# Side-chain changes in a minibinder against coatomer subunit epsilon

The binder covers a mostly helical surface of coatomer subunit epsilon from Plagiorchiida, where leucines and aromatic rings lie among scattered charged side chains.

Target sequence: MSGFEFIDAFQAYLLGNFQSALKVLQRIRSPDENTKFKIDVLTYRIYIAQKKYGIVLDEVPEDTESIELKLLRITALFFTNPSKRTRLIEELDDIMSGTLNPEDETALVLAATVYLNAGVRSSFHNIFSGSRKSTEDTASRK

Starting 63-residue minibinder: MKTLKEVIKEKYPDIELSDEEYELAEKYARDNGFDDFEEYIDSENTWYLAEVLVIGQKEAANQ

Modelled complex:
């Protein structure tokens, strides 16, 4: 039930139908904690797409333990604080070089959003490494 | 117009994606109405370019 609604919201987001996506997310009732977190994260990704960075910075705590919420803040700060971009890229590189779940699509998309805008060539290996499925499942290519 | 691969190779030569990953990303983008890739790269909308490329990578991994 809530899974279908979440998928519908995600598809609306990809089509640029942001208000429709947000309305669908707001209608999901009694979500469990995992679903609630997914709703919050997608809501903030939609705000990023709308360039409403201030809402993200107001609502997401600086001291969050969540990798996805940290990346949401980094992305919002990147676009709103040009003087901090170098330090934000360094922080992003540290996060992406750590033990990140390679299937964490939110983390990959947020990092790629920043790296593609900044044109940071050395950082693309953190995200786009061709055919690579996992950072821990390395073949003997090296 | 130019393919997604051509646009990406011109601006981001260090991105290493397979031909299959590019093809799946491009199919996804066109199926969703995104067909002028140069326009999207030259805008402040790198979020959806990021979505498209990550989807292509993931779809190719599903074989």
């Amino acid at each position: 039930m809530s899974g279908f609604e979440f998928i519908d919201a995600f598809q609306a987001y990809l089509l640029g139908n942001f208000q429709s996506a947000l309305k669908v997310l707001q209608r999901i009732r009694s979500p469990d904690e995992n679903t609630k977190f997914k709703i919050d994260v997608l809501t903030y990704r939609i705000y990023i797409a709308q360039k409403k960075y201030g809402i993200v910075l107001d609502e997401v705590p600086e001291d969050t333990e969540s990798i996805e919420l940290k990346l949401l803040r980094i992305t919002a700060l990147f676009f709103t604080n040009p003087s901090k971009r170098t330090r934000l890229i360094e922080e992003l590189d540290d996060i992406m070089s750590g033990t990140l779940n390679p299937e964490d699509e939110t983390a990959l998309v947020l990092a790629a959003t920043v790296y593609l805008n900044a044109g940071v060539r050395s950082s693309f290996h953190n995200i786009f490494s061709g055919s690579r499925k996992s950072t821990e499942d390395t073949a003997s290519r090296k | 117009m130019k393919t997604l691969k051509e646009v990406i190779k011109e601006k981001y030569p260090d991105i290493e994606l397979s031909d299959e990953e590019y093809e799946l990303a491009e199919k996804y983008a066109r199926d969703n109405g995104f067909d002028d890739f140069e326009e999207y790269i030259d805008s402040e909308n790198t979020w959806y370019l990021a979505e498209v490329l990550v989807i292509g990578q993931k779809e190719a991994a599903n074989q």

All structures are computed, and each outcome reflects how a prediction rates the variant's interface, with nothing measured. Each variant changes the binder and is compared with the baseline, the best design so far.

## Tyr12 to Arg and Leu49 to Lys

This variant scores far below the starting design. Loop residue Tyr12 and helix 4 residue Leu49 originally meet target Leu116, with Tyr12 also against Phe124. Charges plausibly suit this nonpolar patch poorly, but the variant cannot be placed reliably.

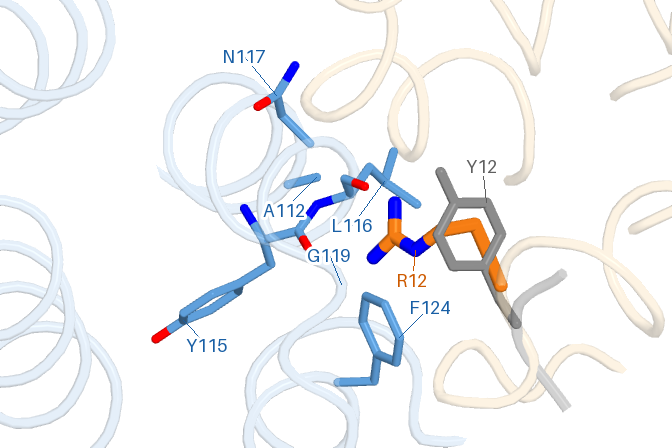
Tyr12 to Arg, overlaid on the earlier pose (old side chain gray, new orange), near target Leu116 and Phe124 (blue). Throughout, dashed lines are the polar contacts of just the one model drawn; the description keeps to bonds found in a majority of the models.

## Tyr12 to Leu and Trp47 to Gln

Predicted binding is reduced. Leu12 gives up target Leu116 and Phe124 for Gly119. In helix 4, Gln47 trades ring packing against target Tyr13 and Phe18 for hydrogen bonds to Tyr13 and nearby backbone. The two effects are not separated.

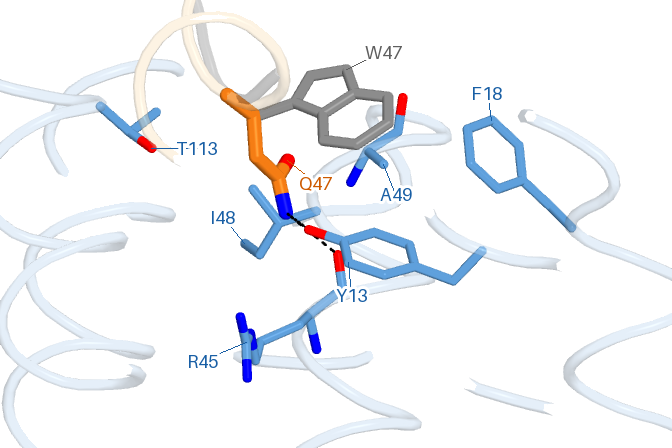
Trp47 to Gln, with target Tyr13, Phe18, Arg45 and Ala49.

## Glu44 to Asp, Thr46 to Pro, Trp47 to Gln and Ile55 to Lys

The combination comes out ahead in the prediction and becomes the baseline. In the loop before helix 4, Asp44 makes a backbone hydrogen bond to target Lys51, and Pro46 reaches target Phe79. Gln47 hydrogen-bonds to target Tyr13 and Arg45, partners suited to an amide, while Lys55 only grazes target Glu105. No single change can be credited, though the result suggests that Leu12 burdened the previous variant.

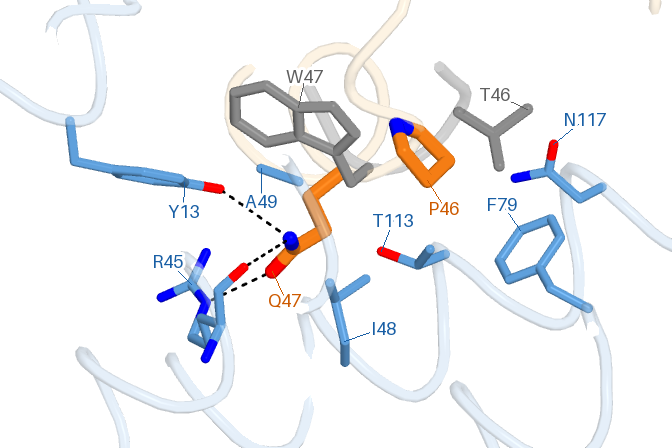
Trp47 to Gln and Thr46 to Pro, with target Tyr13, Arg45 and Phe79.

## Tyr48 to Arg and Ala50 to Tyr

These helix 4 changes are expected to reduce affinity sharply. Ala50 fits against target Val109, Ala112 and Thr113, whereas tyrosine, probably too large, lies against Thr113 and Leu116. Arg48 still engages target Leu14 but drops the hydrogen bonds to the backbone of Tyr13 and Gly16.

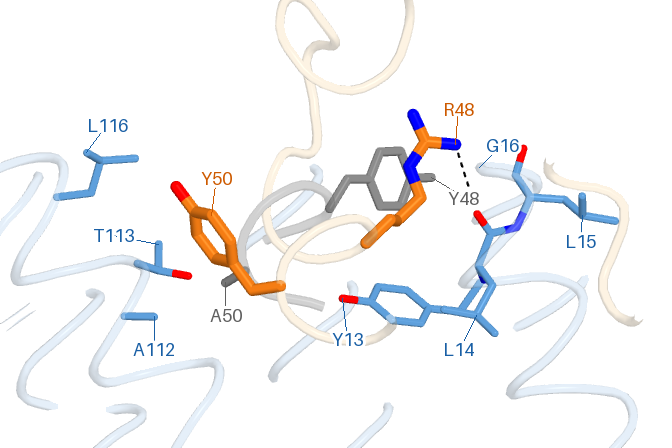
Ala50 to Tyr and Tyr48 to Arg, with target Leu14, Ala112 and Thr113.

## Glu16 to Tyr, Gln47 to Asn, Leu49 to Tyr and Val54 to Ile

The variant falls far behind in the prediction. The shorter Asn47 keeps its hydrogen bond to target Tyr13 but loses those to Arg45, and Tyr49 scarcely reaches target Leu116. These losses may outweigh Ile54's added contact with target Ala112. Loop residue Tyr16 only skims the surface.

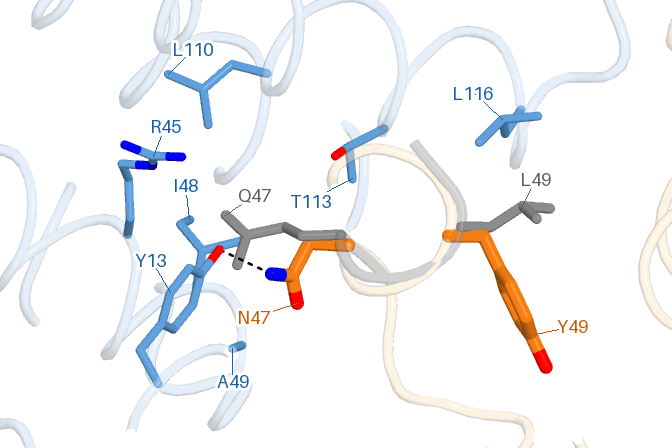
Gln47 to Asn and Leu49 to Tyr, with target Tyr13, Arg45 and Leu116.

## Asp14 to Glu, Asn45 to Leu, Glu51 to Tyr and Leu53 to Trp

Much weaker binding is predicted. Binder positions 14 and 51 lose salt bridges to target Arg121 and Arg45, respectively, and Leu45 cannot keep asparagine's hydrogen bond to target Tyr13. Both new rings find nonpolar partners, but the binder shifts, and the packing apparently fails to compensate.

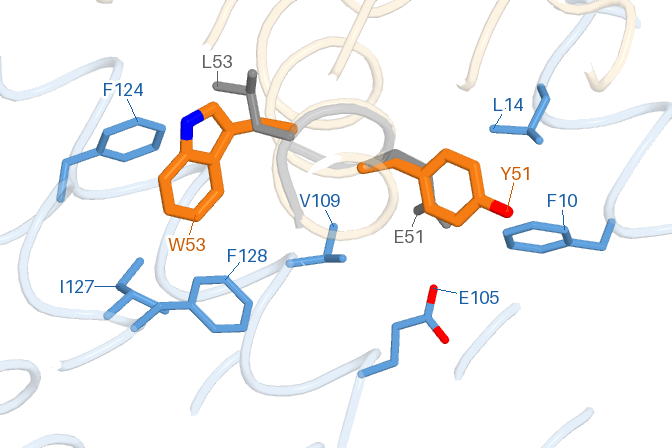
Glu51 to Tyr and Leu53 to Trp, with target Phe10, Leu14, Phe124 and Phe128.

## Leu53 to Tyr and Val54 to Trp

This pair scores far below the baseline. Both helix 4 positions keep their partners, adding target Phe124 and Glu105, yet the binder moves and its Asp14 loses target Arg121. The rings may be too bulky for the original fit.

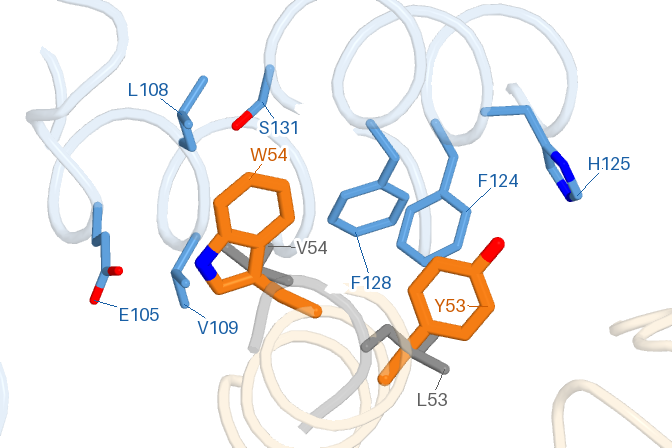
Val54 to Trp and Leu53 to Tyr, with target Leu108, Val109 and Phe128.

## Leu17 to Met and Phe34 to Ile

Predicted binding is improved, and both loop changes are carried forward. Their own contacts do not explain this: Met17 leaves target Phe128, and Ile34 only brushes target Leu14, where phenylalanine rested. The benefit may be indirect, as binder Tyr40 gains a hydrogen bond to the Leu14 backbone, and Tyr48 and Leu53 settle against target Tyr13 and Phe124, respectively.

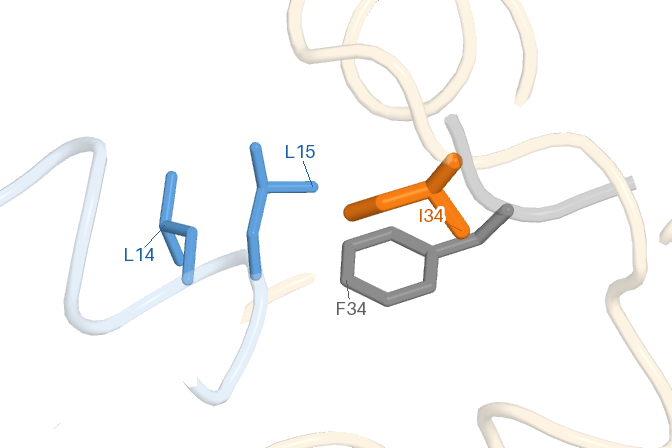
Phe34 to Ile, with target Leu14 and Leu15.

## Ile15 to Asp and Tyr48 to Phe

A large loss of affinity is expected. Phe48 lies against target Tyr13 and Leu14 but, lacking the hydroxyl, forfeits tyrosine's hydrogen bonds to the target backbone. Asp15 puts a charge at a loop position that previously covered target Leu116. Either loss could matter.

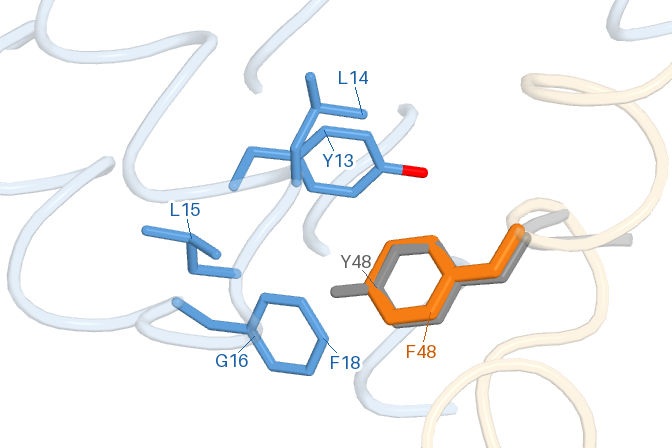
Tyr48 to Phe, with target Tyr13, Leu14 and Gly16.

## Met17 to Leu, Ile34 to Phe, Pro46 to Thr and Gln47 to Trp

Restoring these starting residues leaves the variant far behind in the prediction. Their earlier contacts return, but the binder shifts, losing Pro46's contact with target Phe79 and Gln47's hydrogen bonds to target Tyr13 and Arg45. This is consistent with a preference for the polar network.

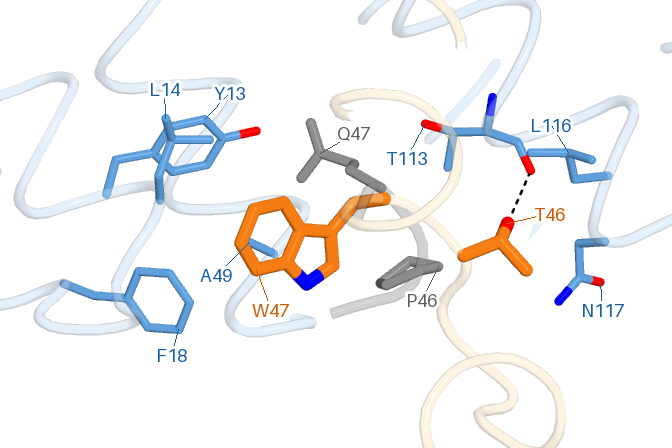
Gln47 to Trp and Pro46 to Thr, with target Tyr13, Phe18 and Thr113.

## Ala50 to Met and Val54 to Glu

The variant is predicted to bind much more weakly. Glu54 loses valine's contact with target Leu108 and sits near target Glu105, where like charges probably repel. Met50 stretches to target Phe124 and Phe128, possibly crowding helix 4.

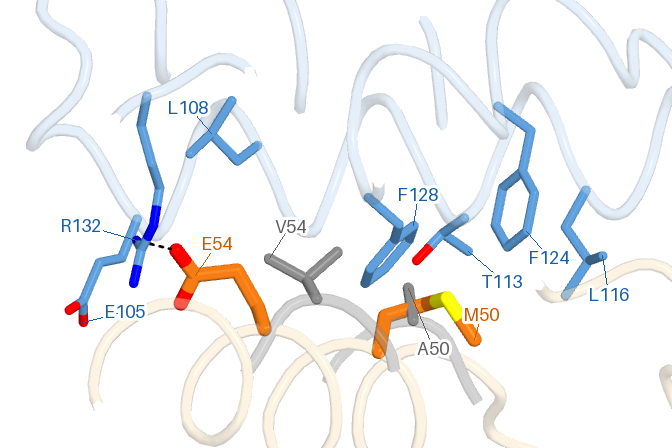
Ala50 to Met and Val54 to Glu, with target Glu105, Leu108 and Phe124.

## Asn32 to Asp, Leu49 to His, Glu51 to Pro and Lys55 to Phe

Predicted binding is greatly reduced. Pro51 and Phe55 remove salt bridges to target Arg45 and Glu105, and His49 lets go of target Leu116. Proline may also strain helix 4. Asp32, in helix 2, stays against target Leu14.

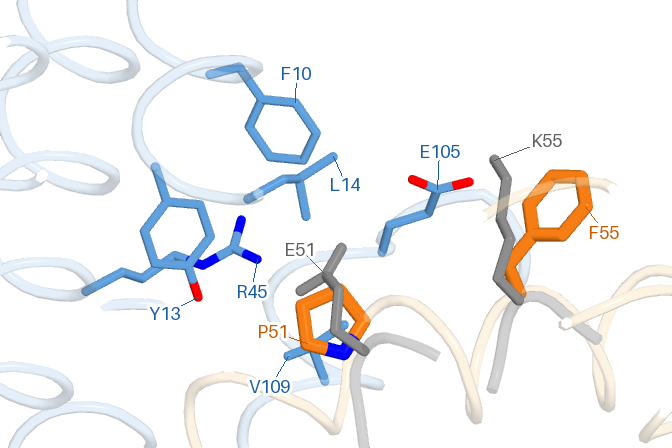
Glu51 to Pro and Lys55 to Phe, with target Arg45 and Glu105.

## Arg30 to Lys and Asp44 to Glu

Predicted binding is essentially unchanged, and the baseline stays. Both changes conserve charge. Position 30, in helix 2, has no lasting target contact, and Glu44 meets target Lys51 as aspartate does.

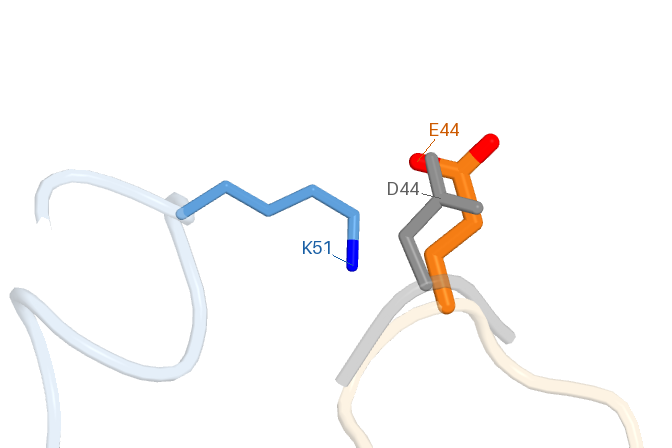
Asp44 to Glu, with target Lys51.

## Gly33 to Leu, Tyr40 to Ile, Glu51 to Val and Gln57 to Phe

This more hydrophobic variant scores far below the baseline. Ile40, in helix 3, loses the hydrogen bond to target Leu14's backbone, and Val51 cannot pair with target Arg45. Packing by Leu33 on target Leu14 and Phe57 on target Phe128 seems insufficient in exchange.

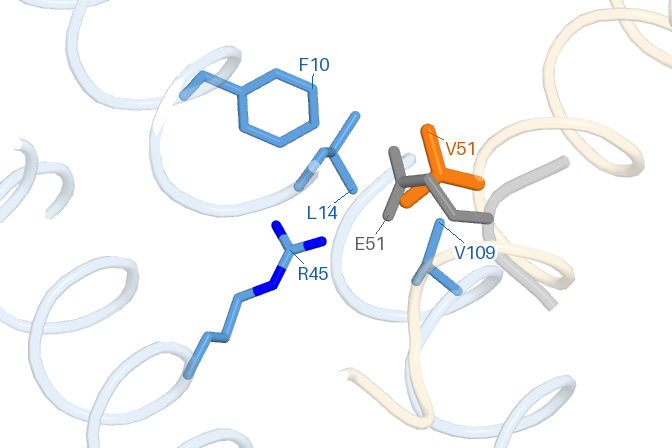
Glu51 to Val, with target Leu14, Arg45 and Val109.

## Glu16 to Trp and Gln47 to Phe

The pair comes out behind in the prediction. Trp16 gains contact with target His125 and Lys133, and Phe47 nestles among target Ile48, Leu110 and Thr113. Its ring cannot supply glutamine's hydrogen bonds, a likely cost.

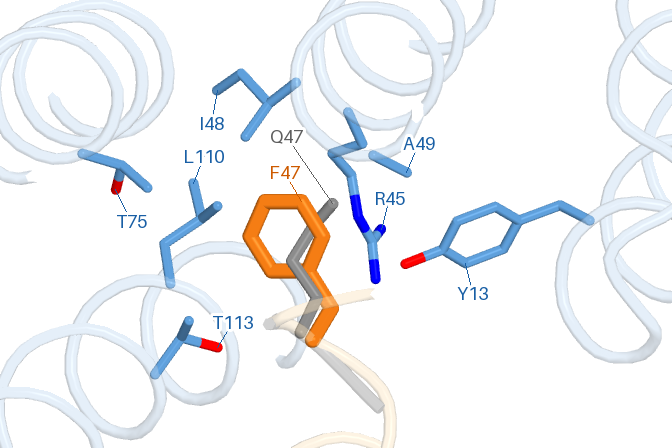
Gln47 to Phe, with target Tyr13, Arg45, Ile48 and Leu110.

## Glu16 to Asp and Pro46 to Leu

Weaker binding is predicted. Asp16 reaches target Arg121 and His125, while Leu46 leaves target Phe79 for Leu116. Binder Asp44 and Asn45 lose their hydrogen bonds, suggesting that proline's rigidity organizes this loop.

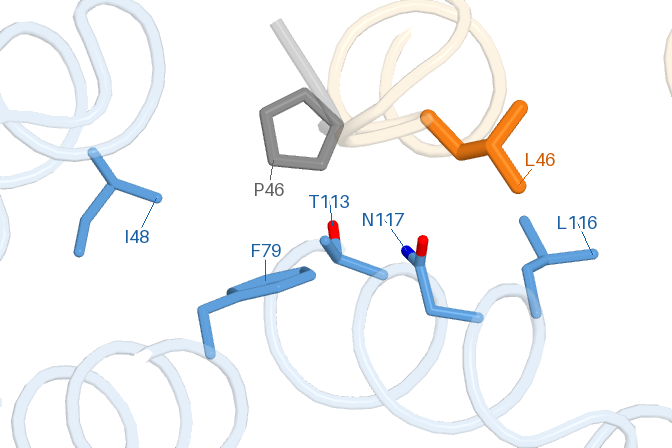
Pro46 to Leu, with target Phe79, Leu116 and Asn117.

## The resulting design

The best design carries Leu17 to Met, Phe34 to Ile, Glu44 to Asp, Thr46 to Pro, Trp47 to Gln and Ile55 to Lys. It scores far above the start, with a confidently predicted interface.

Final sequence: MKTLKEVIKEKYPDIEMSDEEYELAEKYARDNGIDDFEEYIDSDNPQYLAEVLVKGQKEAANQ

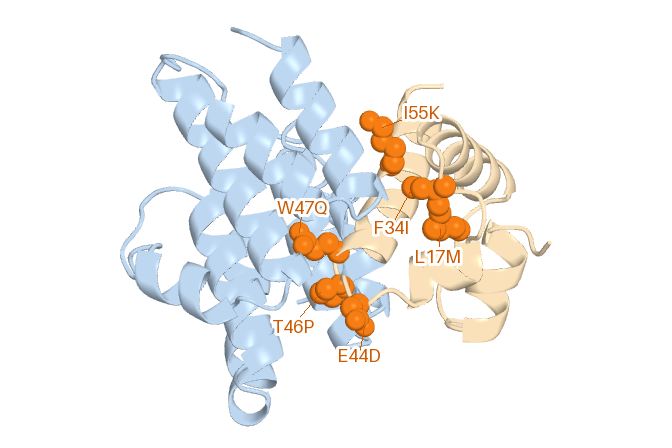
The final complex, with the target pale blue, the binder pale orange and changed side chains as orange spheres.

## What this target wants from a binder

Because changes always come in groups, preferences at single positions are inferred. The predictions favor an interface carried by helix 4 and the preceding loop, with Pro46 against target Phe79. Its polar side uses Asn45 and Gln47 at target Tyr13, Gln47 and Glu51 at target Arg45, and the Tyr40 and Tyr48 hydroxyls at the backbone around target Leu14. Binder Lys55 and Lys58 complement target Glu105.

On the nonpolar side, the predictions favor modest aliphatic side chains: Ala50 against target Ala112, Val54 against Leu108 and Val109, Leu53 against Phe124, and Ile15 and Leu49 against Leu116. They disfavor adding charges or large rings at these binder positions, and trading the hydrogen bonds and salt bridges for extra hydrophobic contact.